# Fitting an antibody to a KTSC domain

A surface that mixes lysines, serines and exposed hydrophobic side chains poses a chemical problem: a binder must cover the nonpolar groups without stranding charges or hydroxyls away from water. Here that surface belongs to a KTSC domain-containing protein from a Lentisphaerota bacterium, and the binder is an antibody Fv. All structures and binding outcomes are computational estimates, and none has been measured.

Target sequence: MHPVESSLIAKAGYDAETQTLAIQLVNSSDVYNYQGVPQDIYDGFLAAESKGSYYVSTIKAKYPALKSE

Starting antibody: VH: QVQLVQSGAEVKKPGASVKVSCKASGYTFTNAQISWVRQAPGQGIEWMGWIFLDDGLTNYAQKVQGRVTMTTDRSTSTAYMDLRSLRSDDTAVYYCARYSDRYDDDSKNLIAKQVWGQGTTVTVSS VL: DVVMTQSPLSLPVTLGQPASISCRSSQSLLEPDLGNDLNWFQQRPGQSPRRLIYKGSTRDSGVPDRFSGSGSGTDFTLKISRVEAEDVGFYYCMQDYQTPYTFGGGTKVEIK

Predicted starting complex, target first:
Amino acid sequence: MHPVESSLIAKAGYDAETQTLAIQLVNSSDVYNYQGVPQDIYDGFLAAESKGSYYVSTIKAKYPALKSE
Amino acid sequence: QVQLVQSGAEVKKPGASVKVSCKASGYTFTNAQISWVRQAPGQGIEWMGWIFLDDGLTNYAQKVQGRVTMTTDRSTSTAYMDLRSLRSDDTAVYYCARYSDRYDDDSKNLIAKQVWGQGTTVTVSS
Amino acid sequence: DVVMTQSPLSLPVTLGQPASISCRSSQSLLEPDLGNDLNWFQQRPGQSPRRLIYKGSTRDSGVPDRFSGSGSGTDFTLKISRVEAEDVGFYYCMQDYQTPYTFGGGTKVEIK
Repeated sequence: MHPVESSLIAKAGYDAETQTLAIQLVNSSDVYNYQGVPQDIYDGFLAAESKGSYYVSTIKAKYPALKSE
Repeated sequence: QVQLVQSGAEVKKPGASVKVSCKASGYTFTNAQISWVRQAPGQGIEWMGWIFLDDGLTNYAQKVQGRVTMTTDRSTSTAYMDLRSLRSDDTAVYYCARYSDRYDDDSKNLIAKQVWGQGTTVTVSS
Repeated sequence: DVVMTQSPLSLPVTLGQPASISCRSSQSLLEPDLGNDLNWFQQRPGQSPRRLIYKGSTRDSGVPDRFSGSGSGTDFTLKISRVEAEDVGFYYCMQDYQTPYTFGGGTKVEIK
């Protein structure tokens, strides 16, 4: 997982083989592992001007997550 | 101002299909979810599923899984809900609703906007 | 599925008096960084539903301040501080924490 520049998101990581996008928010030690996330969605997240806004509108809204710590 | 205008009322026989349309006007038809719900006469509200306008990703309620198909036509800014193998208990008012969630970095707040169609009455009777 | 239980089912109120509607979910709706995924809807007779409250306590645009939402986790309340004639209708809670999204059974508010 890598740090990202965002007011909402602290870290993100992507595994293309499992299509799993891991997200950690700034005020939580929990990691949300979003399932079935296509590569082009992750690429859009990386390129977004606001990663927090992209996360809420596109990742969180579309894909189920498994929580881990 | 965004409006969602739905197709007119339908009367169907059991076993038939119905396709309800939901046309967006006054707004771009991108990066938003269209949810479909229904309300049987004198009953509460039941969620049927959603479709995302940008890529067509869908999620259907288990109760209607296998009988429902949701689609979009970006050229006409229209979402569709097709319900097959109709039964009398599918008699309801069907609503579309447009959701858009946005996180505002400056205020650090979630902003959620929602617009509803006027409803489409579908009556299934023999 | 997340079960949403509303009470009361019927709520006769006197004009100008407060009203309170309860909603309970079968599991927590709290997202620690983003709040509670609990919504309140109003449906006036013959109309489409209208969202009043989202995220448990945030009033939607154009909703009068006599409507307020409170609670967290599994227990939520919608309050109308002074009921007006236009408030007659059905009220529903709804969770958008996980699919399938589910609604409470509804509460009919009517003037006695």

Numbering runs sequentially along each chain. Antibody residues are marked heavy or light, and all others belong to the target. Each mutant is compared with the baseline, the best design so far.

## 1. Heavy Trp50→Glu + heavy Phe52→Asn + heavy Tyr103→Gln

Heavy Trp50 and heavy Phe52 lie against target Lys62, the phenylalanine also meeting Ala61. Heavy Tyr103 hydrogen-bonds to Ser7 and covers Leu8, Gly52 and Val56.

In this mutant, the predicted hold on the target is far weaker. No reliable bound structure emerges, but removing three aromatic side chains probably sacrifices much of the packing.

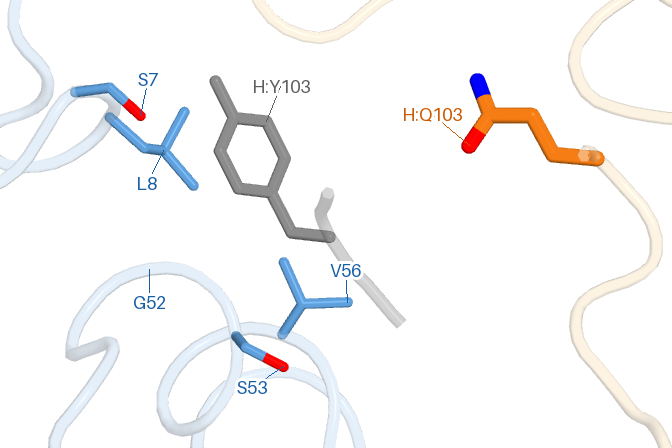
Heavy Tyr103→Gln is overlaid on the earlier pose near Ser7, Leu8 and Val56, with the old side chain gray, the new orange and target residues blue. Throughout, dashed lines are the polar contacts of just the one model drawn; a bond that most other predictions lack is treated as absent in the text.

## 2. Heavy Phe52→Asn + heavy Tyr103→Trp + heavy Asp105→Met

Two of the same rings change, along with heavy Asp105, which hydrogen-bonds to target Ser7 and Ser50.

With these mutations in place, modelled engagement is worse than the baseline's. The antibody's placement is uncertain, so lost packing and lost hydrogen bonds are only possible causes.

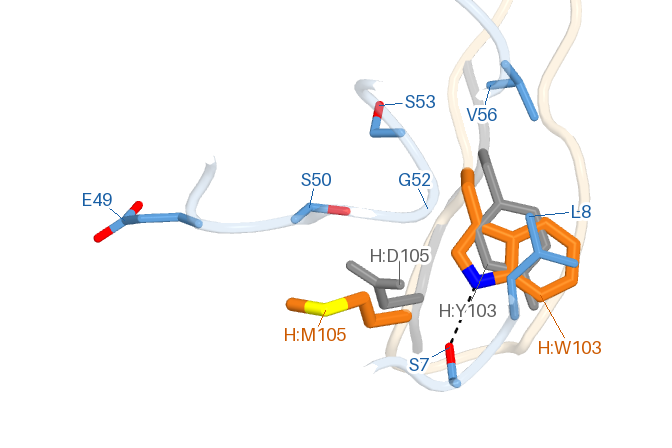
Heavy Tyr103→Trp + heavy Asp105→Met appear beside Ser7, Leu8 and Ser50.

## 3. Heavy Phe52→Ile + heavy Asp54→Leu + light Asp37→Val

Heavy Phe52 contacts Ala61 and Lys62, heavy Asp54 forms a salt bridge with Lys62, and light Asp37 grazes Lys60.

Predicted affinity after these mutations is greatly reduced. No dependable pose is available, though replacing carboxylates with hydrocarbon plausibly leaves both lysines less well compensated.

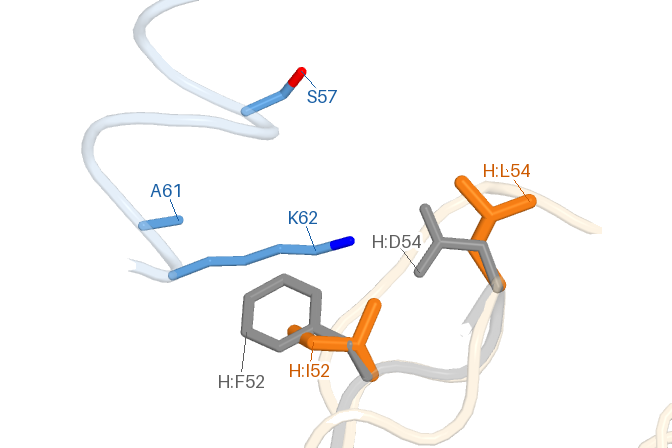
Heavy Phe52→Ile + heavy Asp54→Leu are laid onto the earlier pose near Ala61 and Lys62.

## 4. Heavy Tyr103→Trp + light Asp33→Asn

Heavy Tyr103 spans Ser7, Leu8, Gly52 and Val56, while light Asp33 rests against Leu25 and Asn27.

This mutant's computed hold is stronger, and it becomes the baseline. The tryptophan keeps the Ser7 bond and trades Val56 for packing and a backbone hydrogen bond with Ser53. Light Asn33 bonds to the Val26 backbone. A broader ring may cover the helix better, and a neutral amide may better suit Leu25.

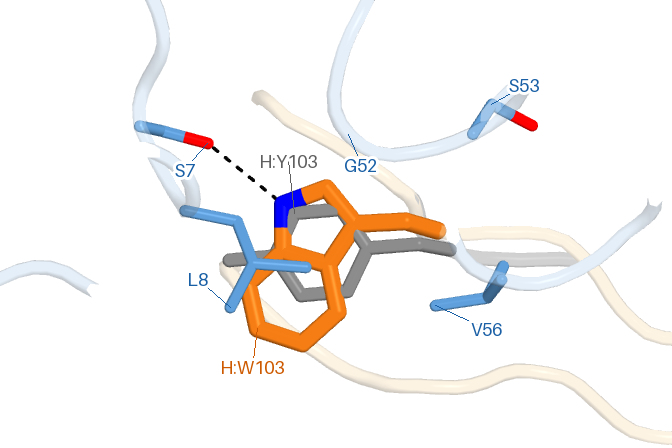
Heavy Tyr103→Trp is shown with Ser7, Leu8, Gly52, Ser53 and Val56.

## 5. Heavy Trp103→Ile + light Glu31→Gln

Heavy Trp103 contacts Ser7, Leu8, Gly52 and Ser53, and light Glu31 pairs with the charge of Lys60.

With both replaced, the target is predicted to be engaged far worse. The bound geometry is unresolved, but isoleucine lacks the indole's flat face and hydrogen-bond donor, and glutamine cannot form a salt bridge. Either loss could contribute.

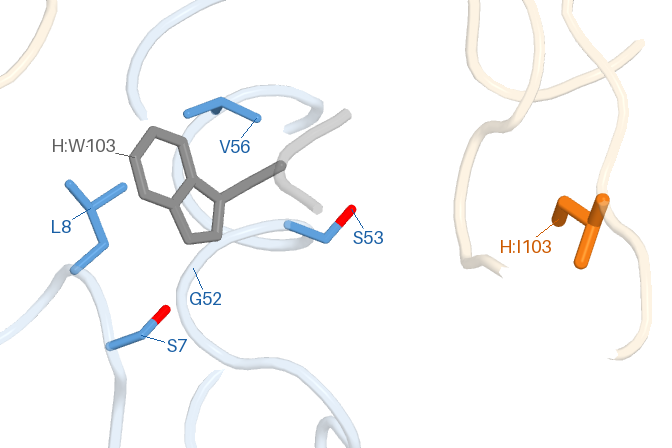
Heavy Trp103→Ile is overlaid on the earlier pose beside Ser7, Leu8 and Gly52.

## 6. Heavy Phe52→Ile + heavy Arg102→Asp + light Pro32→Ala

Heavy Phe52 covers Ala61 and Lys62. Heavy Arg102 only brushes Ser53 and Val56, as light Pro32 does Leu25 and Tyr32.

Expected affinity after these changes falls sharply, and no trustworthy pose results. Every mutant lacking heavy Phe52 fares poorly, suggesting that its ring matters, although it never changes alone.

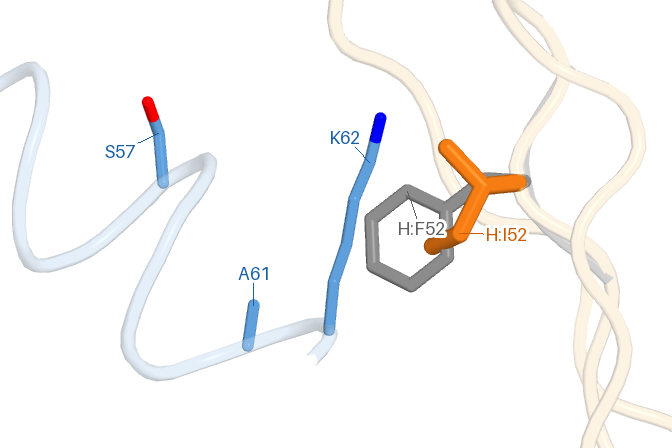
Heavy Phe52→Ile is superimposed on the earlier pose near Ser57, Ala61 and Lys62.

## 7. Heavy Phe29→Ser + light Asn33→Pro

Heavy Phe29, in CDR-H1, has no persistent target contact. Light Asn33, in CDR-L1, touches Leu25 and bonds to the Val26 backbone.

In this mutant the modelled hold is stronger, and both mutations carry forward. Proline gives up the hydrogen bond but nestles against Leu8 and Leu25. Elsewhere, heavy Asn31 bonds to Ser57, light Leu34 reaches Leu25, and light Asp37 forms a salt bridge with Lys60. Proline may suit the leucines and stiffen its loop, though an indirect effect of heavy Ser29 remains possible.

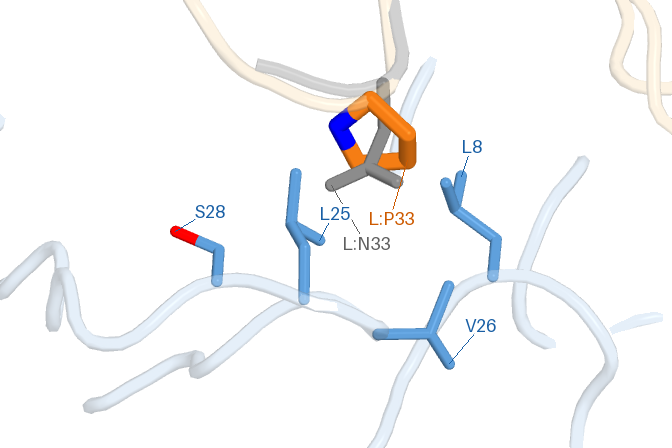
Light Asn33→Pro appears with Leu8, Leu25 and Val26.

## 8. Heavy Asp54→Gln + heavy Trp103→Met + heavy Asp105→His

Heavy Asp54 pairs with Lys62, heavy Trp103 covers Leu8, Gly52 and Ser53, and heavy Asp105 bonds to Ser7 and Ser50.

With these replacements, predicted engagement is far worse than the baseline's. The new contacts cannot be assigned reliably, but losing two carboxylates and the indole probably weakens separate anchoring points at once.

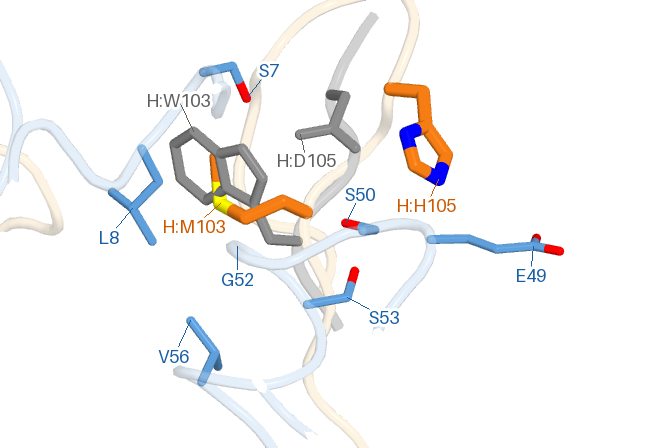
Heavy Trp103→Met + heavy Asp105→His are drawn near Ser7, Leu8 and Ser50.

## 9. Heavy Asp101→Val + heavy Arg102→Ser

In CDR-H3, heavy Asp101 lies against Val56, and heavy Arg102 skims Ser53 and Val56.

Computed affinity afterward is essentially unchanged, so the baseline stays. Valine contacts Val56 and Ser57, serine remains peripheral, and heavy Leu110 loses its Val56 contact. The packing gained may simply offset the packing lost.

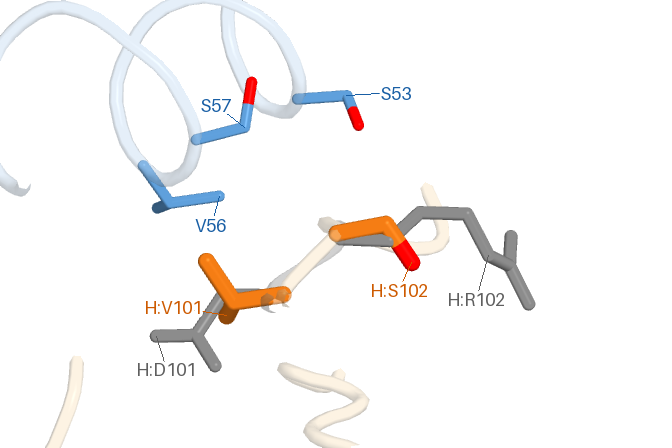
Heavy Asp101→Val + heavy Arg102→Ser appear beside Ser53, Val56 and Ser57.

## 10. Heavy Asp55→Val + heavy Leu110→Ser + light Pro32→Ser

Heavy Asp55 forms a salt bridge with Lys62, heavy Leu110 meets Val56, and light Pro32 grazes Leu25, Ser28 and Asp30.

This mutant's predicted hold is much weaker. Valine scarcely reaches Lys62, heavy Ser110 has no stable contact, and light Ser32 stays marginal. Heavy Asn31 switches its hydrogen bond from Ser57 to Lys62. The lost charge pair and hydrophobic cover are likely causes.

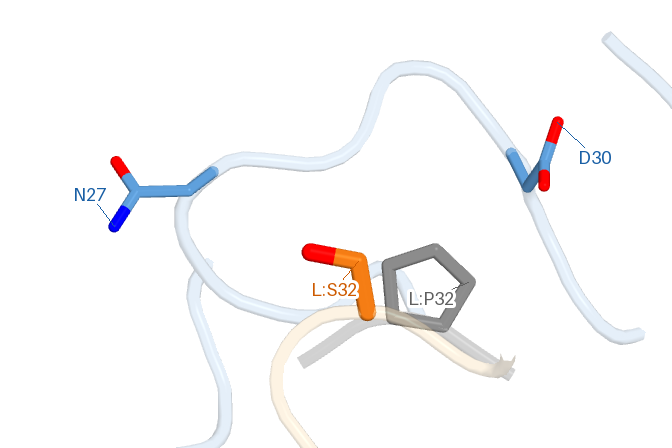
Light Pro32→Ser is shown near Asn27 and Asp30.

## 11. Heavy Leu57→Lys + heavy Ser107→Thr

Heavy Leu57 leans on Lys62, while heavy Ser107 makes no lasting contact.

With these mutations, the target is predicted to be engaged about as well as by the baseline, which is retained. The new lysine lies against Lys62 and Tyr63, and threonine remains uninvolved. Lysine's methylene chain may stand in for leucine.

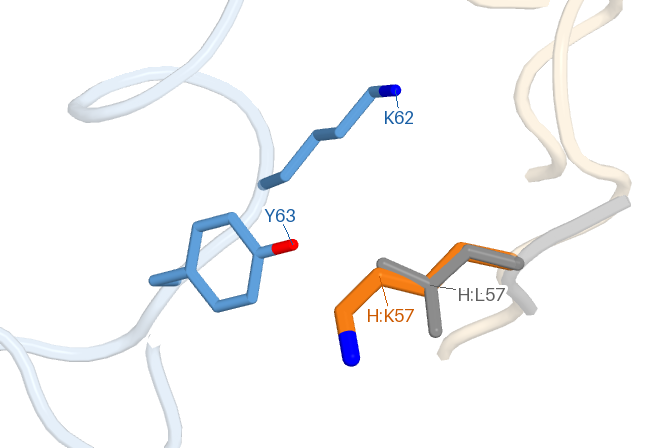
Heavy Leu57→Lys appears with Lys62 and Tyr63.

## 12. Heavy Asp105→Leu + light Tyr97→Asn

Heavy Asp105 bonds to Ser7 and Ser50, and light Tyr97, in CDR-L3, just reaches Lys67.

Modelled affinity after this pair is reduced. Leucine only brushes the serines, and asparagine has no consistent contact. The likelier cause is that leucine's side chain cannot accept hydrogen bonds.

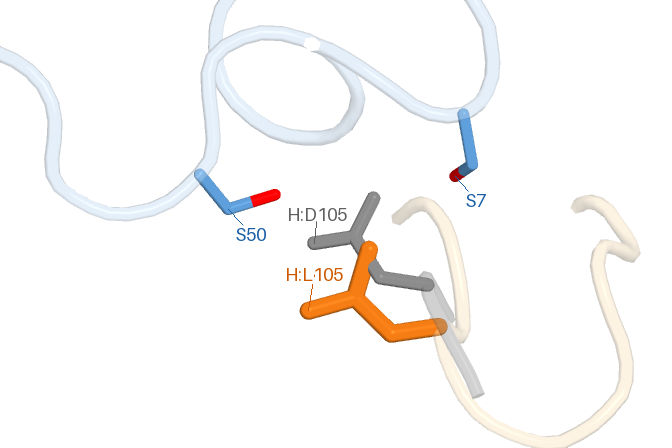
Heavy Asp105→Leu is drawn beside Ser7 and Ser50.

## 13. Heavy Leu57→Asn + heavy Trp103→Tyr

Heavy Leu57 contacts Lys62, while heavy Trp103 engages Ser7, Leu8, Gly52 and Ser53.

In this mutant the computed hold is far weaker. Tyrosine resumes its original contacts, without the Ser53 bond. Asparagine hardly meets Lys62 or Tyr63, and heavy Asn31 loses Ser57. This fits a preference for tryptophan, although the shortfall in packing at heavy 57 may matter as much.

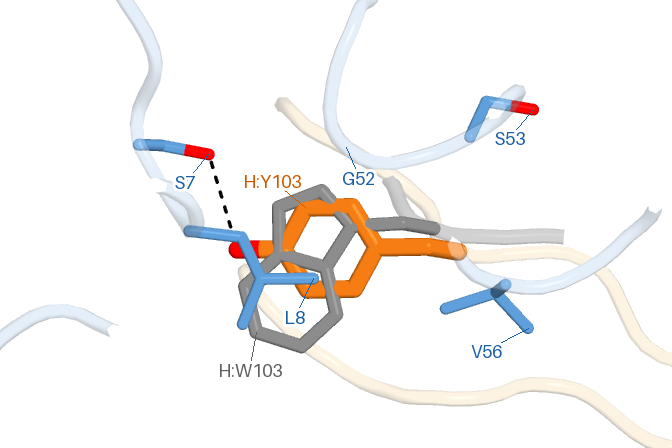
Heavy Trp103→Tyr appears with Ser7, Leu8, Ser53 and Val56.

## 14. Heavy Trp50→His + heavy Trp103→Leu + heavy Lys108→Leu

Heavy Trp50 flanks Lys62, heavy Trp103 bonds to Ser7 and Ser53, and heavy Lys108 rests on Ser7.

With all three changed, expected engagement is worse than the baseline's. Histidine merely grazes Ala61. Heavy Leu103 keeps the packing and the Ser53 bond but loses the Ser7 bond, while heavy Leu108 touches Ser7 and Leu8. Among other shifts, heavy Asn59 bonds to the Lys62 backbone and light Leu34 leaves Lys60. The new contacts apparently cannot replace two indoles.

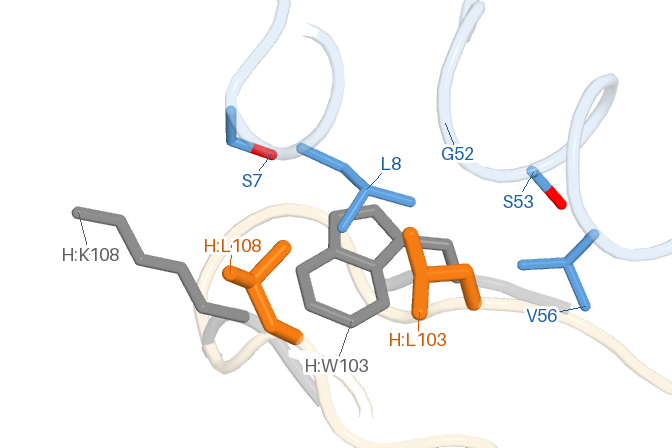
Heavy Trp103→Leu + heavy Lys108→Leu are shown near Ser7, Leu8 and Ser53.

## 15. Heavy Arg102→Ser + heavy Leu110→Tyr + light Glu31→Met

Heavy Arg102 skims Ser53 and Val56, heavy Leu110 contacts Val56, and light Glu31 forms a salt bridge with Lys60.

Predicted affinity after these mutations is improved, giving a new baseline. Methionine lies against Tyr32 and Lys60, tyrosine covers Val56, and serine stays peripheral. Heavy Trp103 exchanges its Ser53 contacts for Val56. Added nonpolar packing may outweigh the lost salt bridge, especially as light Asp37 still pairs with Lys60.

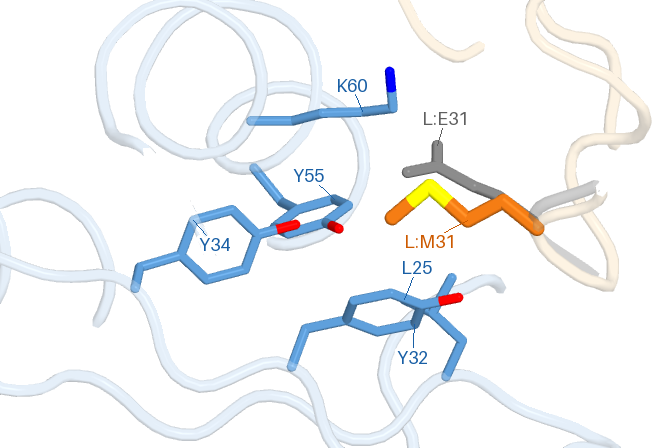
Light Glu31→Met appears with Leu25, Tyr32 and Lys60.

## 16. Heavy Ser29→Phe + heavy Asp101→Tyr + heavy Ser102→Glu

Heavy Ser29 makes no stable contact. Heavy Asp101 now only grazes Val56 and Ser57, and heavy Ser102 brushes Ser53 and Val56.

This mutant's modelled hold is far weaker. Tyrosine settles against Val56, glutamate remains marginal, and light Lys55 no longer sits near the like charge of Lys60. These contacts do not explain the loss.

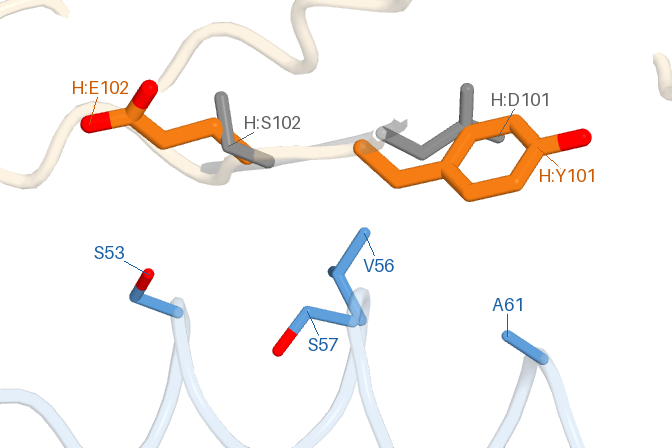
Heavy Asp101→Tyr + heavy Ser102→Glu are drawn beside Ser53, Val56 and Ser57.

## What the target wants

Mutant 15 is the best design, with predicted binding far better than the start's. It carries heavy Phe29→Ser + heavy Arg102→Ser + heavy Tyr103→Trp + heavy Leu110→Tyr + light Glu31→Met + light Asp33→Pro.

Final antibody: VH: QVQLVQSGAEVKKPGASVKVSCKASGYTSTNAQISWVRQAPGQGIEWMGWIFLDDGLTNYAQKVQGRVTMTTDRSTSTAYMDLRSLRSDDTAVYYCARYSDSWDDDSKNYIAKQVWGQGTTVTVSS VL: DVVMTQSPLSLPVTLGQPASISCRSSQSLLMPPLGNDLNWFQQRPGQSPRRLIYKGSTRDSGVPDRFSGSGSGTDFTLKISRVEAEDVGFYYCMQDYQTPYTFGGGTKVEIK

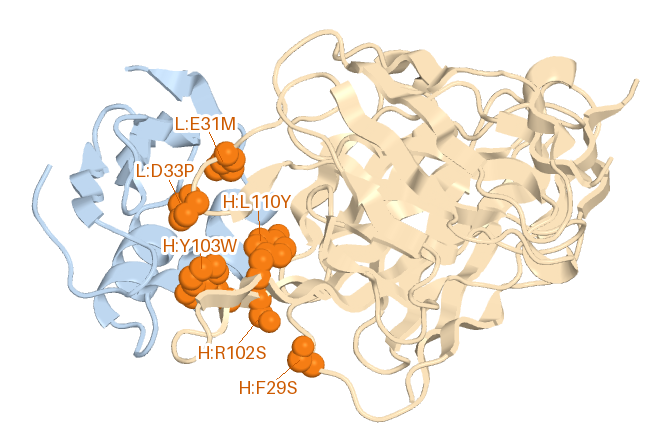
The final complex shows the target in pale blue, the binder in pale orange and side chains changed from the start as orange spheres.

The predictions favor meeting both parts of a target lysine, its hydrocarbon stem and its charged tip. Lys62 takes packing from heavy Trp50, heavy Phe52 and heavy Leu57, with carboxylates at heavy 54 and 55. Lys60 takes light Met31 and light Leu34, with light Asp37 supplying the charge.

They also favor tryptophan at heavy 103 over Leu8 and Gly52, aspartate at heavy 105 for Ser7 and Ser50, a bulky side chain at heavy 110 against Val56, and proline at light 33 beside Leu8 and Leu25. They disfavor replacing the central aromatic rings with aliphatic or small polar groups, or removing the carboxylates facing Lys62 and the serines. Because no mutation is tested alone, each preference remains an inference.